Biochemist: The target is an Actinomycetota phosphoenolpyruvate guanylyltransferase: MRTTAIIPVKRLGSAHTRLDAALEPAERFRLAEAMFLDTLHKLRRAKTIDDLIVVTSDQAVARHAGWMGHRVLRQERDGGHTQAAEAGALAAKGVGADRVAMLPIDCPLLDPEELDRHLGRTPRTLIVPDSAGTGTNALILNPPDAFAPAFGQDSCARHISRARSAGVSFSLERIDSLARDLDTPDDLAALRDALLLDPSPAQRTAKVLWELGAPTEPVVA

The starting minibinder is: SSRILTAIFGGEPLTVDQIVEEGADMAEFDGFSVDELIEMAAKNFPDATPEDLQEIREALEAEIAAR

This is the structural model for those sequences.
């Protein structure tokens, strides 16, 4: 079974705008960039992920992904997470993927071994909800075009409905390291505390957060 | 060095110093060797001369050793 990860990445300058009360625009950019690069690192370590397609209109994102040897699907403008995920899935099918994993960059504590346990257990389509159980933080499709994704508010129910309408065998699976996305200042504070104690899940992100929190002494990795 | 190199993927040209900084990060956080980074640089920055690549190699070795 060949599984391709699809990583939609919007312009880094537009990332995490709900954090603007806690972070300046340049700081948000640095954080989003670090989280993206840490996500690529972790997915390279996932044994169930055979390759990656990064879908982006951001030139820095495309450069980083290309520099590391990953496939890049360049888009002229940001068309939203769903549009980028669909474009990536089509490209993955074109290069022989049997399954796609549509994965976020805003879950910085993603554990590749946990991901492997879920993806290695079954070849089926997986719907991975957010912590509230109403949104979708990851969507694994077998085949890559099993149904059209529809991310956003209340998307978990939409994905279940679409899987049923398409006659697709699926499971709804919580993956704890994909449950919490970075959205609010409280999320940022919790992430900073976790990475100060143990930076290993997201070393670049930890370094950025340490630098933003000067004069606090750095946590040695 | 202020010499600017253009990636095959397009986008903003990078100085040798930026290429070295990004490459050293890849060595530190992703485990790429200097040999791998130079091979990737030659592929990704086709306007890099052999002299540019040697400068990048020496700078990478120095930066990685300093971290």
């Amino acid at each position: 079974m060949r599984t391709t990860a699809i990583i939609p990445v919007k312009r880094l300058g537009s990332a995490h705008t709900r954090l603007d009360a806690a972070l300046e625009p340049a700081e948000r950019f640095r954080l989003a960039e670090a989280m993206f690069l840490d996500t690529l690192h972790k997915l390279r370590r996932a044994k169930t992920i055979d390759d990656l397609i990064v879908v982006t209109s951001d030139q820095a994102v495309a450069r980083h992904a290309g520099w590391m040897g990953h496939r890049v699907l360049r888009q002229e403008r940001d068309g939203g997470h769903t549009q980028a995920a669909e474009a990536g899935a089509l490209a993955a099918k074109g290069v022989g993927a049997d399954r796609v994993a549509m994965l976020p960059i805003d879950c910085p504590l993603l554990d590749p071994e946990e991901l492997d346990r879920h993806l290695g257990r079954t070849p089926r389509t997986l719907i991975v909800p957010d912590s509230a159980g109403t949104g979708t933080n990851a969507l694994i499709l077998n085949p890559p075009d099993a149904f059209a994704p529809a991310f956003g508010q209340d998307s978990c129910a939409r994905h279940i409905s679409r899987a049923r309408s398409a006659g697709v065998s699926f499971s709804l699976e919580r993956i704890d390291s994909l449950a919490r996305d970075l959205d609010t200042p409280d999320d940022l504070a919790a992430l900073r505390d976790a990475l100060l104690l143990d930076p290993s899940p997201a070393q670049r992100t930890a370094k950025v957060l340490w630098e933003l929190g000067a004069p606090t002494e750095p946590v040695v990795a | 060095s202020s010499r600017i190199l253009t990636a095959i993927f397009g986008g903003e040209p990078l100085t040798v110093d930026q290429i070295v900084e990004e490459g050293a990060d890849m060595a530190e956080f992703d485990g790429f060797s200097v040999d791998e980074l130079i091979e990737m640089a030659a592929k990704n920055f086709p306007d890099a001369t052999p002299e540019d690549l040697q400068e990048i190699r020496e700078a990478l070795e120095a930066e990685i050793a300093a971290r």

Where do they meet?

Structural biologist: Mainly along the target helix bearing Arg63, Gly66 and Trp67, and around its His41, Arg44 and Arg204. All structures and binding changes here are computed, not measured.

Biochemist: I'll name binder residues first, then their target partners. Phe29, in the first helix, lies against Gln203 and Arg204; Asn44, in the second, hydrogen-bonds to Trp67's backbone. Would Phe29Val + Asn44Arg improve our hit?

Structural biologist: No, a large predicted setback, with no reliable pose. Valine may cover too little, and arginine may suit this positively charged site poorly.

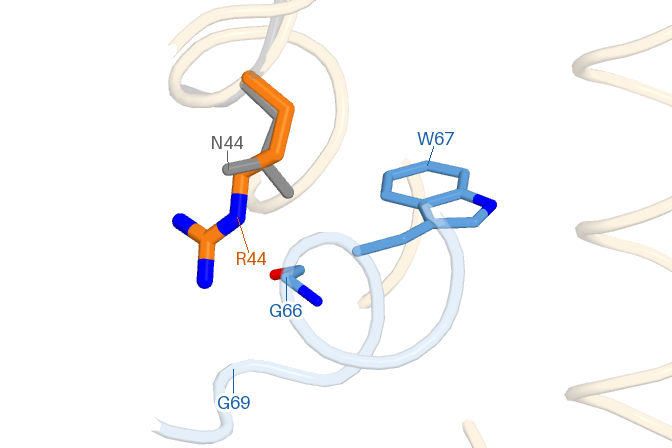
Asn44Arg overlaid on the earlier pose near Gly66, Trp67 and Gly69, with the old side chain gray, the new orange and target residues blue. These views use one predicted model apiece and draw its polar contacts as dashes; a bond that most other predictions lack is treated as absent in the text.

Biochemist: Leu14, in the second strand, rests on Arg63, and loop residue Phe45 on Trp67. Does Leu14Trp + Phe45Val bind less well than the start?

Structural biologist: Yes, far less well in the prediction. No convincing pose emerges; crowding by tryptophan or lost aromatic packing could be responsible.

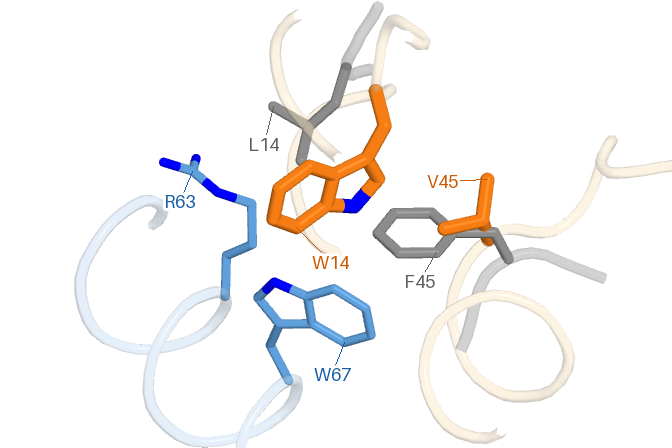
Leu14Trp + Phe45Val overlaid on the earlier pose, with target Arg63 and Trp67.

Biochemist: Asp25, in the first helix, grazes Arg204, while Phe45 meets Trp67. I'm considering ordering Asp25Leu + Phe45Met. Better or worse?

Structural biologist: Much worse; predicted binding drops and the placement is uncertain. Losing either a complementary charge or a flat ring might matter.

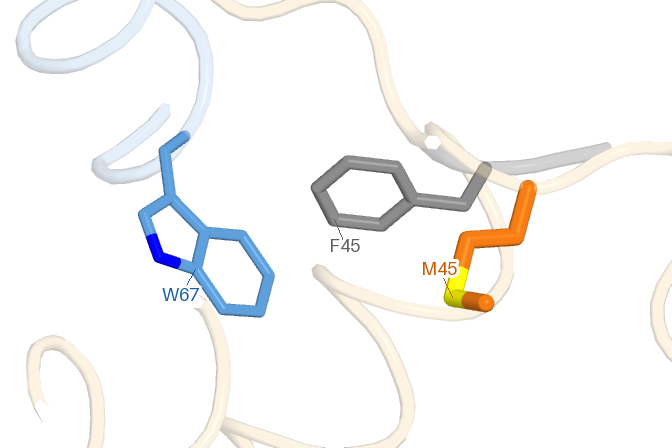
Phe45Met overlaid on the earlier pose, beside target Trp67.

Biochemist: Gly11, in the second strand, brushes Gln59; Met40, in the second helix, covers Trp67 and Met68. Would Gly11Asn + Met40Trp be an improvement?

Structural biologist: No, a predicted setback. Asn11 finds no lasting partner, and Trp40 hydrogen-bonds to Met68's backbone. The binder shifts, pulling its Leu14 off Arg63 and Ile19 off Trp67, perhaps to accommodate the bulk.

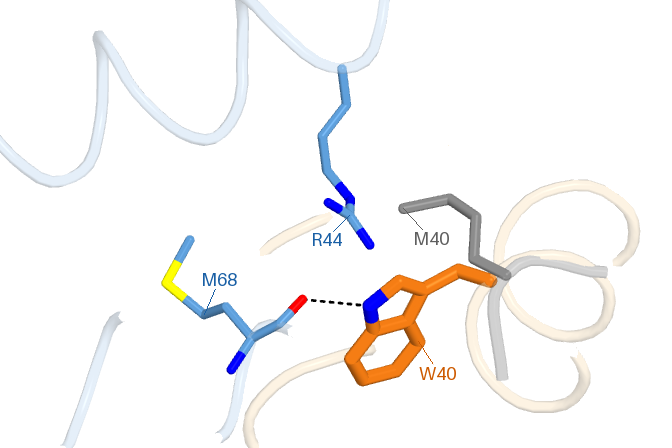
Met40Trp near target Arg44 and Met68, with the old binder overlaid on the new pose.

Biochemist: Phe29 contacts Gln203 and Arg204, and Asn44 bonds to Trp67. Does Phe29His + Asn44Ser weaken binding?

Structural biologist: Yes, it's predicted to. In a shifted pose, Ser44 bonds to the Trp67 and Gly69 backbones, but His29 keeps only Arg204. The smaller, more polar ring may pack less effectively.

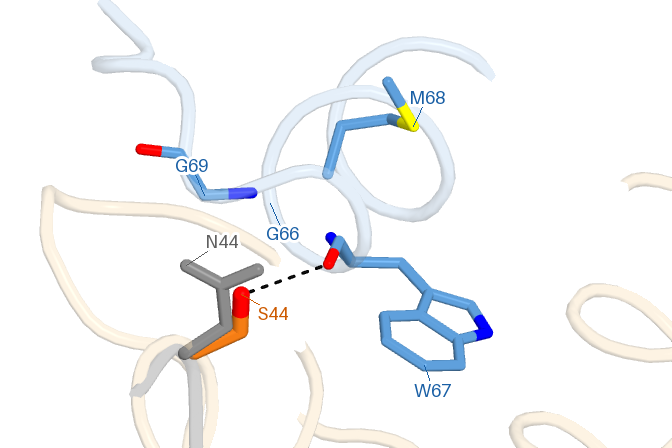
Asn44Ser near target Gly66, Trp67, Met68 and Gly69, with the old binder overlaid on the new pose.

Biochemist: Asp30, in the first helix, hydrogen-bonds to His41 and pairs with Arg44 and Arg204; Met40 covers Trp67 and Met68. Is Asp30Phe + Met40Glu better or worse?

Structural biologist: Far worse, by prediction. The binder docks differently, with Phe30 on Glu33 and Leu37, and Glu40 pairing with Arg44 while touching Trp67. That salt bridge probably cannot replace Asp30's network.

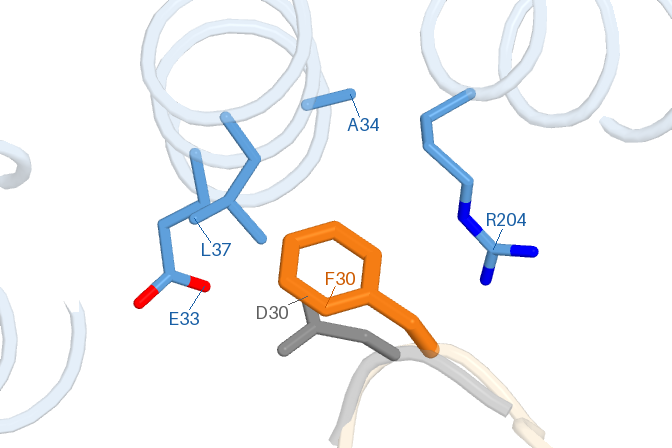
Asp30Phe with target Glu33, Ala34, Leu37 and Arg204, the old binder overlaid on the new pose.

Biochemist: In the second helix, Leu37 skims Trp67, and Met40 lies on it and Met68. Would Leu37Tyr + Met40Trp improve things?

Structural biologist: No, a modelled setback. Tyr37 makes no consistent contact, and Trp40 lies against Arg44 and Met68. Binder Leu14 and Ile19 again lose their partners, suggesting the shared tryptophan causes the shift.

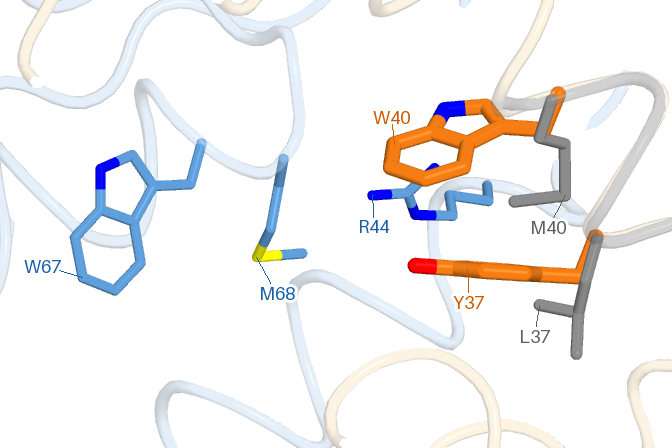
Leu37Tyr + Met40Trp near target Arg44, Trp67 and Met68, with the old binder overlaid on the new pose.

Biochemist: Loop residue Phe9 rests on Gly66 and makes a backbone hydrogen bond to Arg74; Pro13, in the second strand, has no regular partner. Does Phe9Pro + Pro13Leu bind less well?

Structural biologist: No, it's predicted to bind far better, becoming the best design so far. The pose shifts: Pro9 settles against Gly69, His70 and Arg71, and Leu13 grazes Arg63. Binder Ala7 and Glu12 reach Gly66, although Asp30 loses its hydrogen bond to His41. Proline may stiffen the loop into a useful shape, but neither swap is isolated.

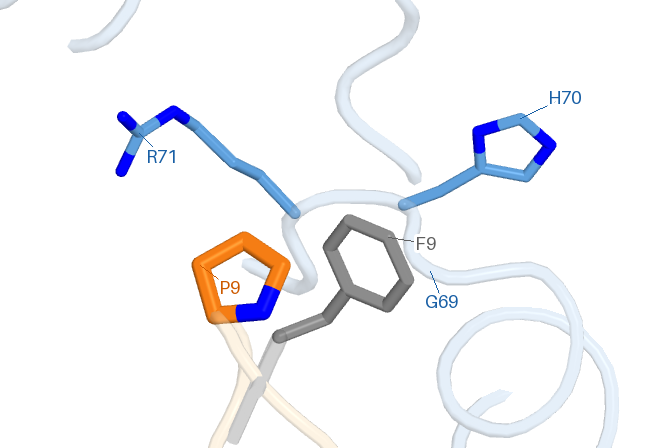
Phe9Pro against target Gly69, His70 and Arg71, with the old binder overlaid on the new pose.

Biochemist: Carrying both forward, the first helix has Gln18 on Arg63 and Ile19 on Trp67. Is Gln18Tyr + Ile19Ala better or worse?

Structural biologist: Much worse; computed binding drops, with no dependable pose. Alanine may leave a gap beside Trp67, or tyrosine may crowd Arg63.

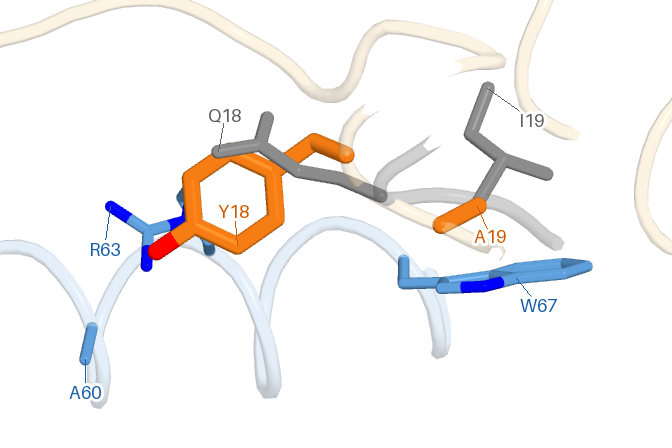
Gln18Tyr + Ile19Ala overlaid on the earlier pose, near target Ala60, Arg63 and Trp67.

Biochemist: Asp25 and Asp30 both now pair with Arg204, and Asp30 touches His41. Would Asp25Ala + Asp30Glu improve on the best design so far?

Structural biologist: No, a predicted setback. Ala25 loses its salt bridge, though binder Glu22 gains one to Arg204. Glu30 keeps its contacts but approaches target Asp38, so the longer acid may meet repulsion.

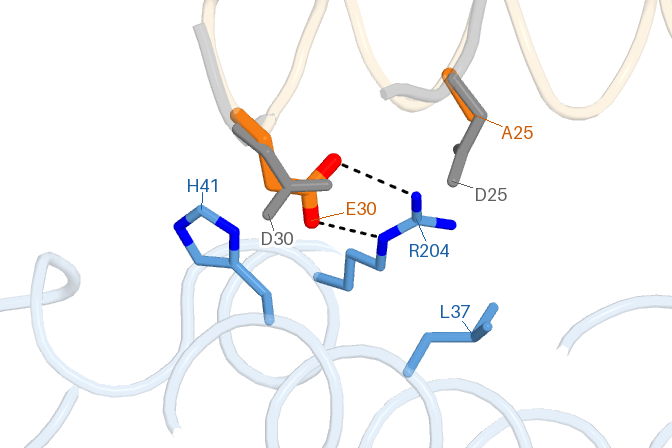
Asp25Ala + Asp30Glu near target Leu37, His41 and Arg204.

Biochemist: Ala7, in the first strand, sits on Gly66; Gly23, in the first helix, brushes Trp67. Does Ala7Asp + Gly23Phe bind less well?

Structural biologist: Yes, far less well in the model. Both new residues contact Trp67, and Asp7 also reaches Arg63, but binder Pro9 leaves the target's loop. The added bulk probably displaces the binder.

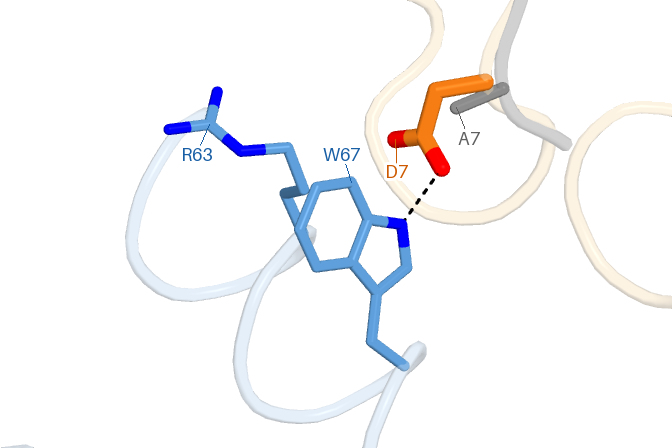
Ala7Asp near target Arg63 and Trp67, with the old binder overlaid on the new pose.

Biochemist: Glu22, in the first helix, hydrogen-bonds to His64 and touches Trp67, which Phe45 also contacts. Should I expect better or worse from Glu22Ile + Phe45Gln?

Structural biologist: Far worse predicted binding. Ile22 lies against Arg63, His64 and Trp67, but Gln45 scarcely reaches Trp67, and binder Ala7 and Pro9 lose contacts as the pose moves. Losing the aromatic ring is a plausible cause.

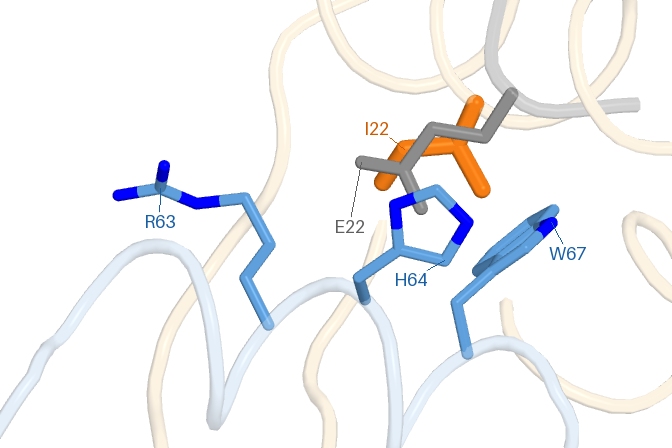
Glu22Ile beside target Arg63, His64 and Trp67.

Biochemist: Ala7 meets Gly66, and Gln18 meets Arg63. Would Ala7Ser + Gln18Gly be an improvement?

Structural biologist: No, a large predicted setback, without a trustworthy pose. Glycine removes a side chain and may loosen the helix; serine adds polarity at a close contact.

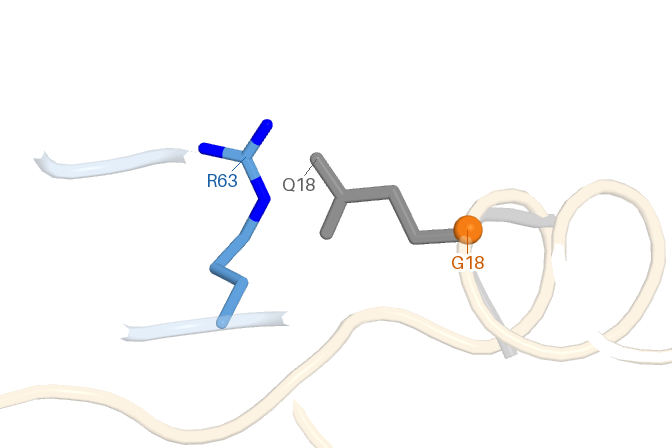
Gln18Gly overlaid on the earlier pose, beside target Arg63.

Biochemist: Leu13 grazes Arg63; Met26, in the first helix, spans His41, Trp67 and Met68. Does Leu13Glu + Met26Leu bind less well?

Structural biologist: Yes, in the prediction. Glu13 finds no stable partner, and Leu26 keeps His41 and Met68 but misses Trp67. Methionine's longer reach may matter.

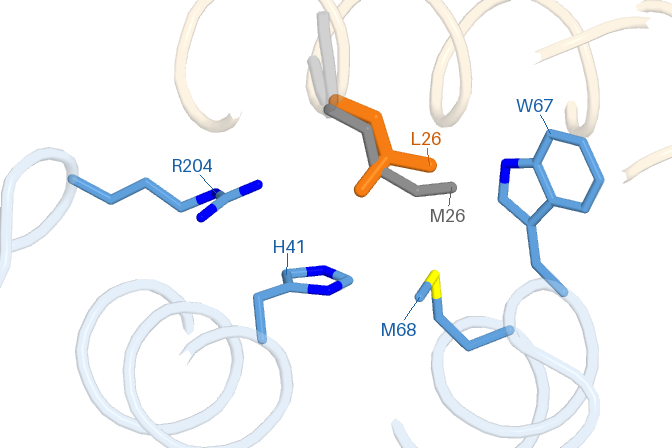
Met26Leu among target His41, Trp67, Met68 and Arg204.

Biochemist: Loop residue Gly10 brushes His70 and Val72, while Glu22 contacts His64 and Trp67. Is Gly10Ser + Glu22Ile better or worse?

Structural biologist: Better; predicted binding improves, making this the best design so far. Ser10 rests on Val72, and Ile22 lies against both rings without the hydrogen bond. Either added packing or a more hydrophobic contact could help. Isoleucine's showing here also points to Phe45Gln in the earlier pairing.

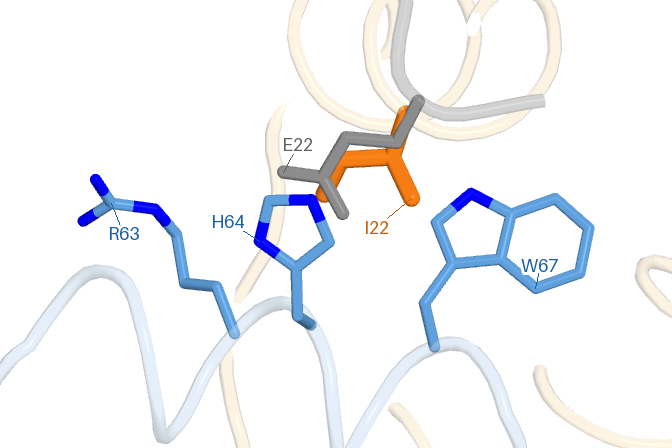
Glu22Ile near target Arg63, His64 and Trp67.

Biochemist: With those kept, Ala7 touches Gly66; Glu12, in the second strand, touches Ala62 and Gly66 and pairs with Arg74. Would Ala7Val + Glu12Met improve our hit?

Structural biologist: No, a computed setback. Val7 adds Trp67 contact, and Met12 lies on Ala62 and Arg63, but that packing probably doesn't repay the lost salt bridge.

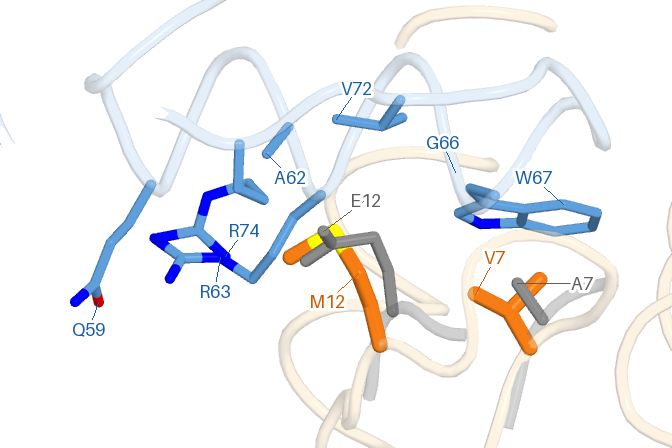
Ala7Val + Glu12Met near target Gln59, Ala62, Arg63, Gly66, Trp67, Val72 and Arg74.

Biochemist: Ala7 rests on Gly66 and Phe45 on Trp67. Does Ala7Asp + Phe45Tyr bind less well?

Structural biologist: Yes, much less well, by prediction. Both keep their partners, yet binder Pro9 loses His70 and Arg71. Pro9 also slipped with the other Ala7Asp design, so aspartate may disturb this edge, though tyrosine could contribute.

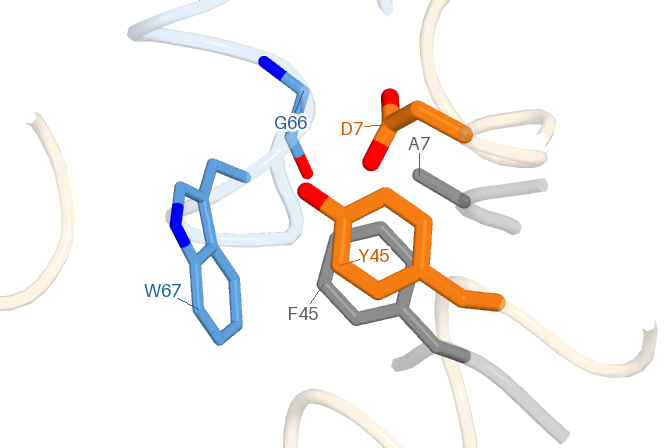
Ala7Asp + Phe45Tyr beside target Gly66 and Trp67.

Biochemist: Which design comes out best overall?

Structural biologist: The one carrying Phe9Pro + Gly10Ser + Pro13Leu + Glu22Ile, predicted to bind far better than the start, with a confidently modelled interface: SSRILTAIPSGELLTVDQIVEIGADMAEFDGFSVDELIEMAAKNFPDATPEDLQEIREALEAEIAAR

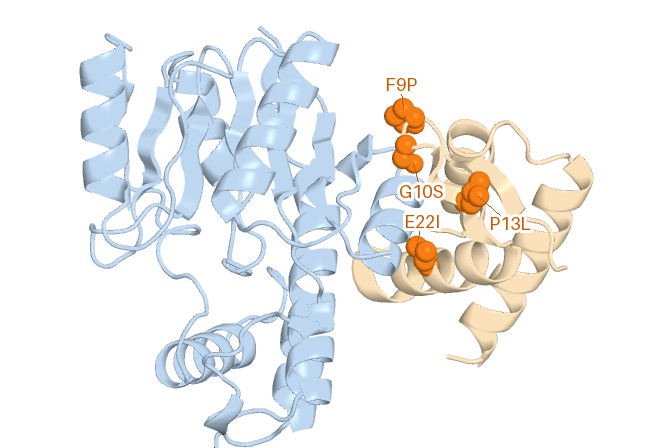
The final complex, with the target pale blue, the binder pale orange and side chains differing from the start as orange spheres.

Biochemist: What does this target want from a binder?

Structural biologist: The predictions favor hydrophobic packing around its Trp67, supplied by binder Ile19, Ile22, Met26, Met40, Ala41 and Phe45, with Asn44 bonding to the backbone. They favor acids facing its arginines: Glu12 for Arg74, and Asp25 and Asp30 for Arg204. Binder Phe29 covers Gln203 and Arg204, Leu14 and Gln18 meet Arg63, and compact Ala7, Pro9 and Ser10 follow the target from Gly66 to Val72.

Swaps came in pairs, so individual lessons remain inferences. Still, the predictions argue against enlarging binder Ala7, putting tryptophan at 40, replacing Phe29 or Phe45, or removing those acids. New contacts seem to be worth little when they pull established ones apart.